How can a small protein grip a surface where greasy side chains lie right beside charged ones? That was the problem posed by this site on a DUF4864 domain-containing protein from Alphaproteobacteria. Its strands offered isoleucine and methionine among lysines and acids, and beyond them ran a loop containing proline, glycine and phenylalanine.

The target sequence: MKHMFRWVAVGLLMGLCATTAGAQGDPAQATVKRVIQEQLSAFAQGDKTGAYSYAAPVIQQRFSNPDIFMQMVTSGYPALISPKIVDFKDYEIRGGRVEQDVMIIASDGSAWMAHYSLQQMEDGLWRISGCWLEKLPGGFV

The starting binder, a nanobody: QVQLQESGGGLVQPGGSLRLSCAASGSTSGIDFMGWYRQPPGKQREWVATILESGSLYYADSVKGRFAISRDNAKNTVYLQMNDLKPEDTAVYYCNALKRRTLSWGQGTQVTVSS

Folding the sequences together gives this model.
Amino acid sequence: MKHMFRWVAVGLLMGLCATTAGAQGDPAQATVKRVIQEQLSAFAQGDKTGAYSYAAPVIQQRFSNPDIFMQMVTSGYPALISPKIVDFKDYEIRGGRVEQDVMIIASDGSAWMAHYSLQQMEDGLWRISGCWLEKLPGGFV
Amino acid sequence: QVQLQESGGGLVQPGGSLRLSCAASGSTSGIDFMGWYRQPPGKQREWVATILESGSLYYADSVKGRFAISRDNAKNTVYLQMNDLKPEDTAVYYCNALKRRTLSWGQGTQVTVSS
């Protein structure tokens, strides 16, 4: 049971403290939510250049063009392709980093928790630096 | 943790209606969502409808406009109103719930649509 986790470099090390959730209208979380939603929309539309543009340099360095990136996503992260439900859950903000949990019902009906890591770039834009998919436990009775 | 009990399945003619119920018991606070899946004869389980904690409703395309999911929070019960039933709606219908990252499933209730 090996999930495709090769592009997650940072978020695993410092995923410790859930500080008190930010106030309503937290601008960093709102921006991160939009970035994730836009990348998911790009995946659903087959817009590989758009989807790739939301990836942080650490991801783009490992997957050198949009075609290679999309092959990795479609083979390793199929739950992110045209999900039935996307529901944003808890998040944590630390300086220029955000960890965002997103509950996903995939196109095949399976349930997942996506653990997104995002980093703020020097120009102020937020990019996705990692995503870990956790299949939610529970089988048929 | 959460125990789920479906009811309301049965035999119905095409064009008919049924209402499924799913009663949740046990530790029912903090449920993130409840929903319905179905398994047609000889096929894999497929998603039907979900209601989130927020009240947001989601439907599979094949049932949109014919099925309605609803919730009675006082009874911890979710309903699936199924209208204009078709032979392809024949399946075992399962209720599920997500709490604390763990899915719970009911035992299923048979719905058969046949003339």

Every structure and outcome we will discuss was computed, with effects judged at the modelled interface rather than measured. Numbering runs sequentially along each chain, not by an antibody scheme. Each candidate was made from, and compared with, the best design so far, which we will call the parent.

## Candidate 1: Leu103 to Trp

We begin in the binder's CDR3, where changing Leu103 to Trp had a strongly negative predicted effect. Leucine's backbone had hydrogen-bonded to that of target Pro137. With tryptophan, no reliable binding arrangement emerged, perhaps because the large ring crowded the target's loop.

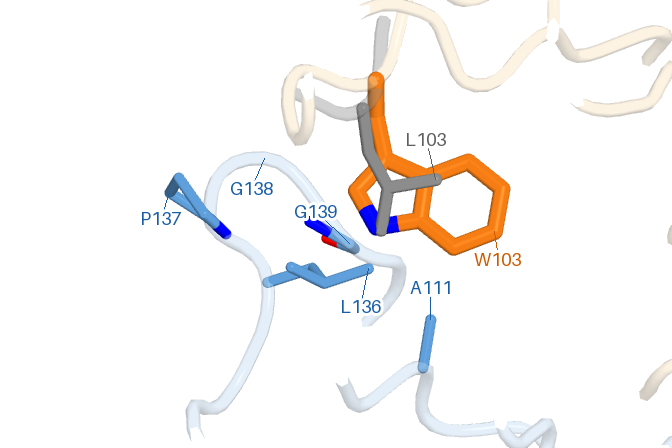
Binder Leu103 to Trp near target Leu136, Pro137 and Gly138, with the old side chain gray, the new one orange and target residues blue. Each close-up shows one of several predicted models, with close polar atoms joined by dashes; the text goes by what most predictions agree on, which may be fewer bonds.

## Candidate 2: Leu103 to His

Editing the same Leu103 to His also left predicted affinity far lower. The complex became uncertain, and with it the backbone bond to target Pro137. Histidine is smaller and more polar than tryptophan, so the shared difficulty may have been a rigid ring.

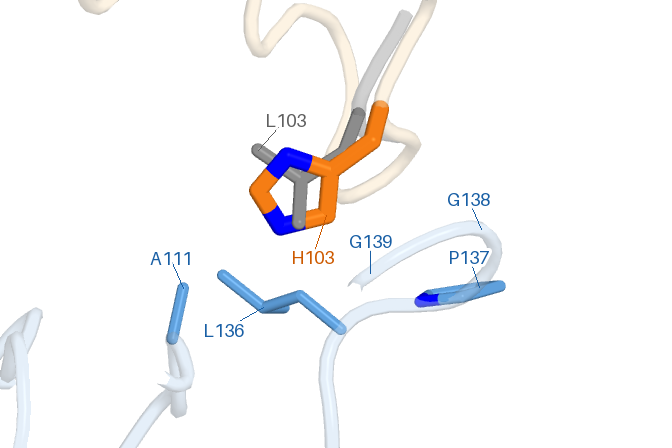
Binder Leu103 to His near target Leu136, Pro137 and Gly138.

## Candidate 3: Asp32 to Gly, Leu98 to Phe

Together, Asp32 to Gly in CDR1 and Leu98 to Phe in CDR3 came out far behind in the prediction. The aspartate had formed a salt bridge with target Lys89, and the leucine had rested against target Leu136. The binder could no longer be placed convincingly. Lost charge, added backbone freedom or extra bulk could each have been responsible.

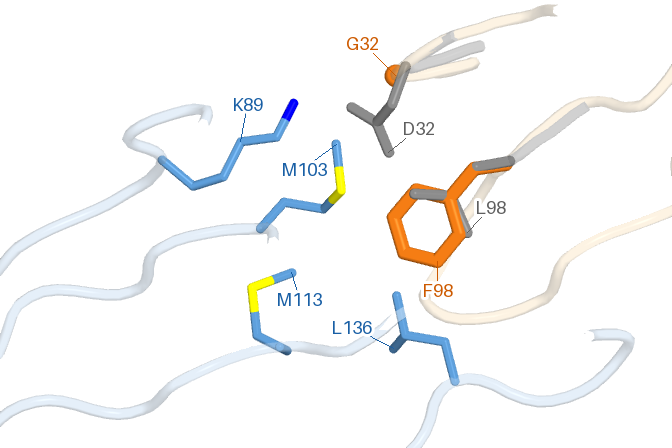
Binder Asp32 to Gly and Leu98 to Phe, with target Lys89, Met103 and Leu136.

## Candidate 4: Arg101 to Gly

Predicted affinity fell sharply when CDR3's Arg101 became Gly. Arginine had paired with the target's Asp101 and Glu134 while lying against its Met113 and Leu136. Glycine supplies neither the charged tip nor the hydrocarbon stem, which probably explains why no dependable complex appeared.

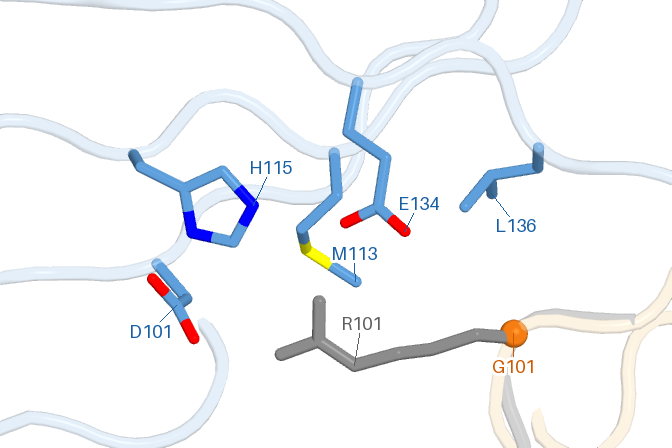
Binder Arg101 to Gly beside target Asp101, Met113, Glu134 and Leu136.

## Candidate 5: Leu52 to Ile

In CDR2, Leu52 to Ile had a negative predicted effect. Leucine had sat against target Ile85 and Asp87, whereas its isomer left the binder's placement in doubt. Moving the branch closer to the backbone may have spoiled the fit.

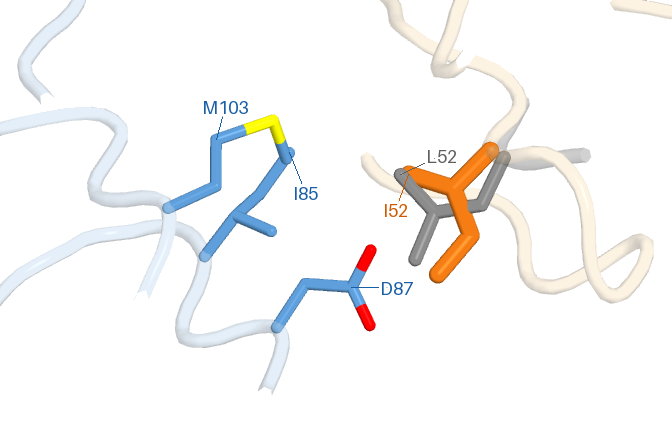
Binder Leu52 to Ile beside target Ile85 and Asp87.

## Candidate 6: Leu52 to Ala

Trimming Leu52 to Ala put the candidate far behind in the prediction. Again there was no trustworthy model, and a lone methyl group was presumably too short to replace leucine against target Ile85 and Asp87.

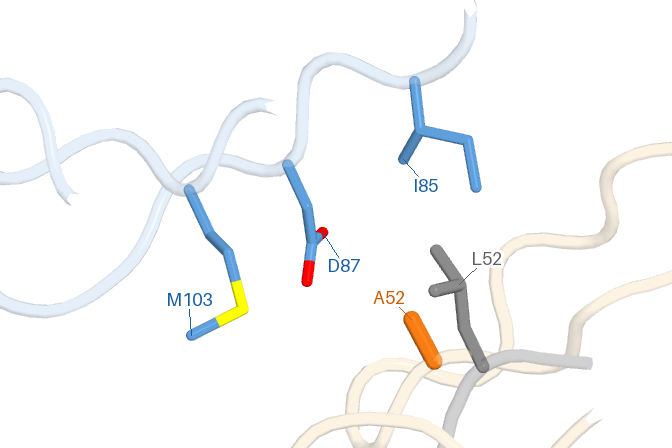
Binder Leu52 to Ala beside target Ile85 and Asp87.

## Candidate 7: Phe33 to Met, Leu98 to Val

With Phe33 to Met in CDR1 and Leu98 to Val in CDR3, predicted affinity was higher. Methionine kept phenylalanine's contacts with target Met103 and Ile105, while position 98 switched from target Leu136 to Met103. The binder's Asp32 also gained contact with Met103, and its Leu103 with target Ala111.

Slimmer side chains may have let the surfaces settle together, though neither edit could be credited alone. Both were carried forward in the new parent.

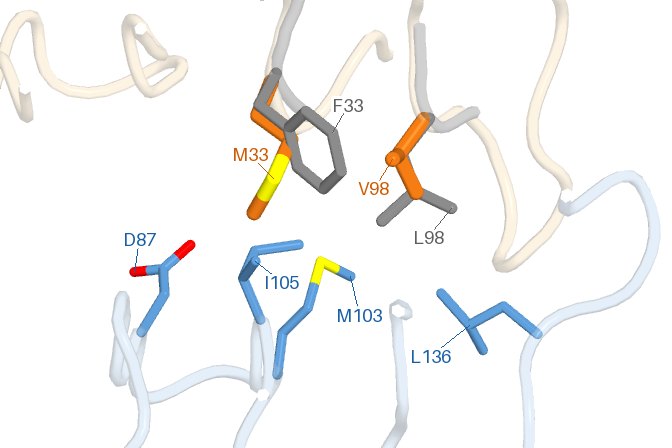
Binder Phe33 to Met and Leu98 to Val, with target Met103, Ile105 and Leu136.

## Candidate 8: Tyr58 to Phe

The predicted effect of Tyr58 to Phe, in CDR2, was strongly negative. Tyrosine had leaned on target Ile85, and removing just its hydroxyl left no credible complex. That nonpolar contact did not explain why the hydroxyl should matter.

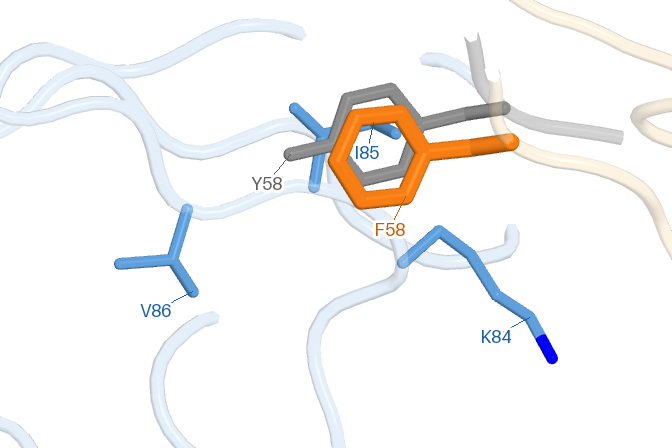
Binder Tyr58 to Phe near target Lys84, Ile85 and Val86.

## Candidate 9: Tyr58 to Gln

Tyr58 to Gln likewise gave much lower predicted affinity. Glutamine offered a polar end but no ring to cover target Ile85, and the binding arrangement was unresolved. This position seemed to need both ring and hydroxyl.

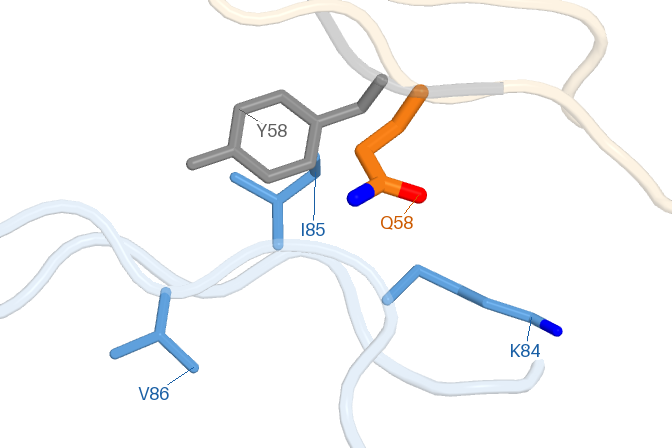
Binder Tyr58 to Gln near target Lys84, Ile85 and Val86.

## Candidate 10: Thr102 to Asp

Back in CDR3, Thr102 to Asp came out far behind in the prediction. Threonine had only grazed target Pro137, yet aspartate made the whole complex uncertain. A charge may have been costly beside proline's nonpolar ring.

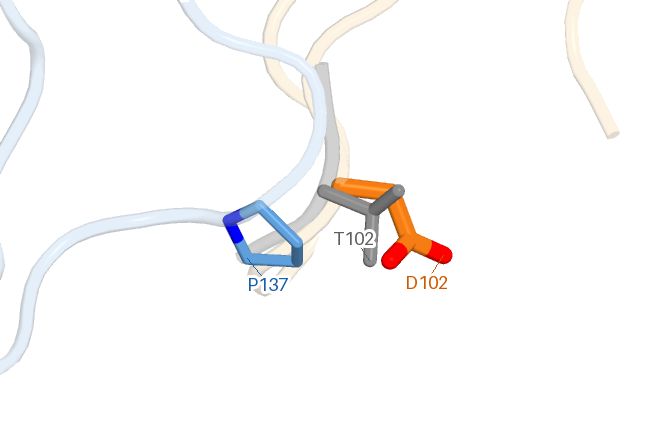
Binder Thr102 to Asp beside target Pro137.

## Candidate 11: Leu52 to Met

Replacing Leu52 with Met lowered predicted affinity greatly. In this parent, leucine contacted target Asp87, and methionine reached both Asp87 and Ile85. The contacts therefore did not account for the loss: touching more of the target was no guarantee of a better fit.

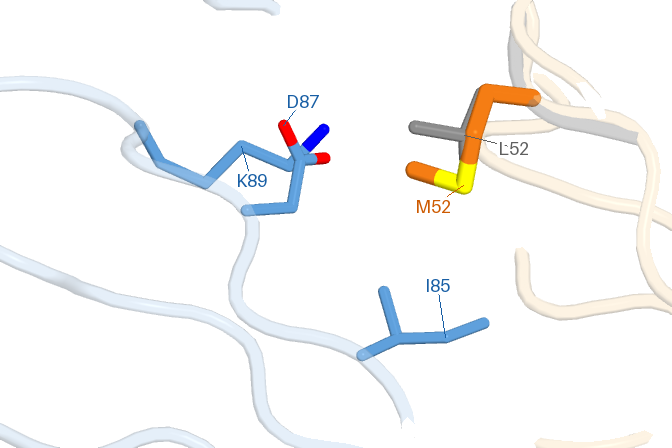
Binder Leu52 to Met near target Ile85, Asp87 and Lys89, with the old binder laid onto the new pose.

## Candidate 12: Thr102 to Val

For Thr102 to Val, the predicted effect was positive. Valine has nearly threonine's shape, with a methyl replacing the hydroxyl, and it turned a glancing touch on target Pro137 into real packing. Alongside the aspartate result, this suggested a preference for nonpolar surface there. Val102 stayed in the new parent.

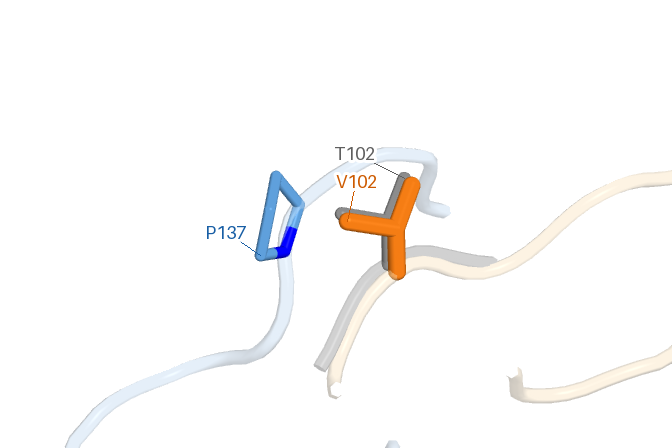
Binder Thr102 to Val beside target Pro137.

## Candidate 13: Arg100 to Gly

Changing CDR3's Arg100 to Gly had a large negative predicted effect. Neither residue held a lasting contact with the target, and binder Tyr94 even gained one with target Phe140. The contacts offered no explanation, although glycine may have loosened the loop.

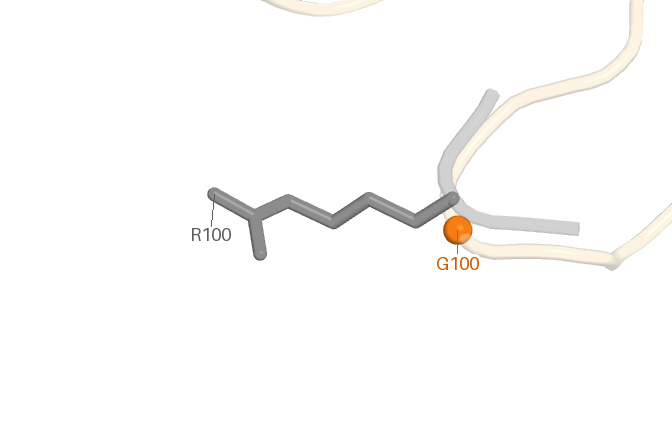
Binder Arg100 to Gly, with no target residue close enough to be drawn.

## Candidate 14: Arg101 to Phe

Predicted affinity was far lower for Arg101 to Phe. The parent's arginine lay against target Met113 and formed a salt bridge with target Glu134. Phenylalanine, like glycine, produced no reliable complex, suggesting that nonpolar bulk could not substitute for a long, positively charged side chain.

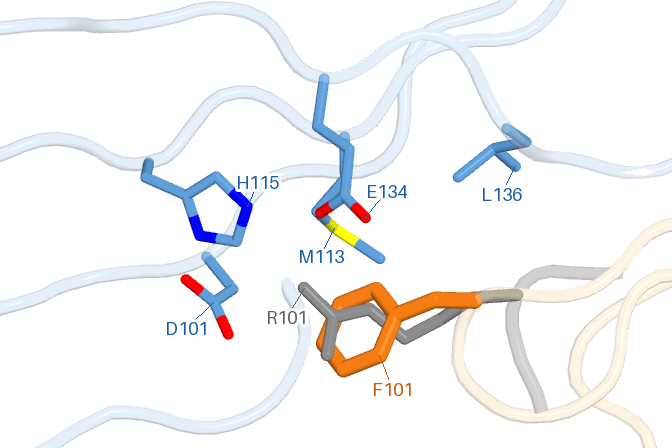
Binder Arg101 to Phe beside target Asp101, Met113 and Glu134.

## Candidate 15: Thr50 to Ala

Thr50 to Ala, in CDR2, came out about level in the prediction. Threonine had pressed against target Ile85, while alanine only brushed it, so that contact apparently contributed little. The parent kept its threonine.

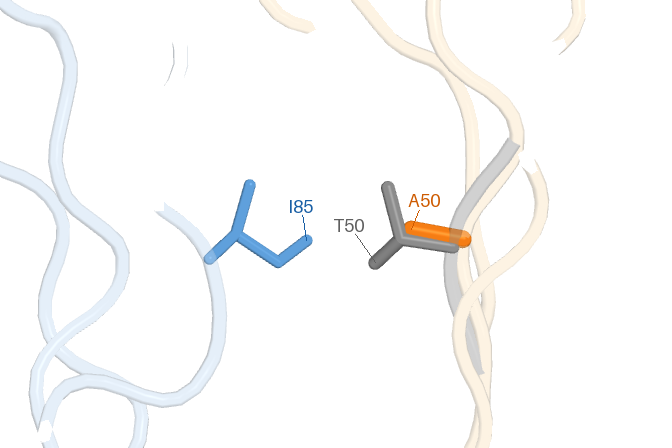
Binder Thr50 to Ala beside target Ile85.

## Candidate 16: Leu103 to Gln

The candidate with Leu103 to Gln came out ahead in the prediction. Glutamine preserved leucine's packing against target Ala111 and Gly138 and the backbone bond to target Pro137. Where leucine had simply rested on target Leu136, glutamine hydrogen-bonded to that residue's backbone.

A flexible chain with an amide tip plausibly reached a partner that the rings, tried in an earlier parent, could not use. This edit was carried forward.

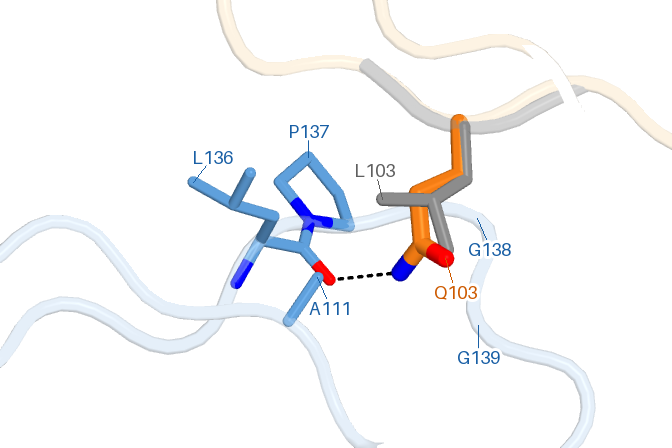
Binder Leu103 to Gln with target Ala111, Leu136, Pro137 and Gly138.

## Candidate 17: Thr50 to Trp

Enlarging Thr50 to Trp had a strongly negative predicted effect. Threonine had fitted against target Ile85, but tryptophan left no convincing complex. Since alanine had been tolerated, limited room was the likely cause.

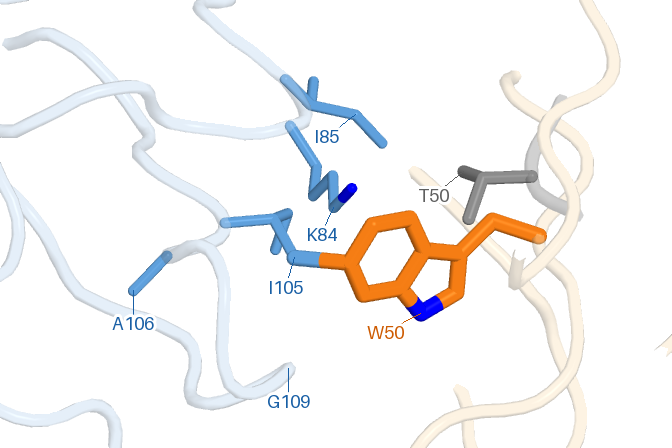
Binder Thr50 to Trp near target Lys84, Ile85 and Ile105.

## What this target wanted

The best design was candidate 16, combining Met33, Val98, Val102 and Gln103. Its predicted affinity was far higher than the starting binder's, and its interface was modelled with confidence.

The final sequence: QVQLQESGGGLVQPGGSLRLSCAASGSTSGIDMMGWYRQPPGKQREWVATILESGSLYYADSVKGRFAISRDNAKNTVYLQMNDLKPEDTAVYYCNAVKRRVQSWGQGTQVTVSS

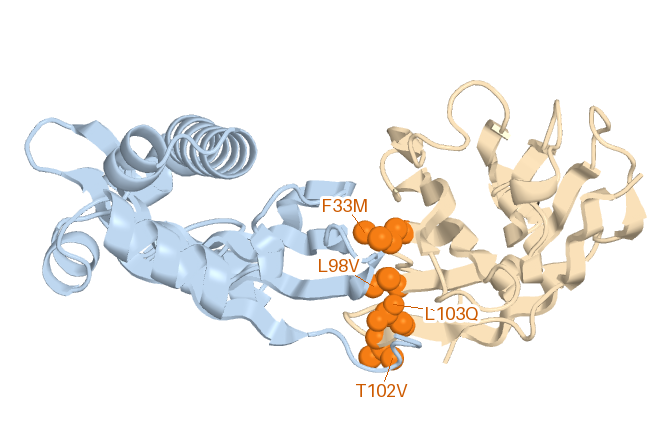
The final complex, with the target pale blue, the binder pale orange and side chains that differ from the start as orange spheres.

Along the strands, the predictions favored binder Met33 and Val98, as a pair, against target Met103. Around target Ile85 they favored Leu52, Tyr58 and a small residue at binder position 50. They also favored binder Arg101, bridging to the target's Asp101 and Glu134. Binder Asp32 paired with target Lys89, though it was never edited alone.

At the target's loop, the predictions favored a small nonpolar residue at binder position 102, although its packing on Pro137 was not evident in the final model, and a flexible hydrogen-bonding glutamine at 103. The binder's framework completed the interface, untested by edits: Tyr37 at target Gly109, Trp47 at target Lys84 and Ile85, and Arg45 and Trp105 at target Phe140.

The predictions argued against rings at binder positions 50, 101 and 103, an acid at 102, glycine at 100 or 101, and even conservative swaps at 52 and 58. Overall, they favored modestly sized side chains on the nonpolar patches, with charges and hydrogen bonds placed where the target offered a partner.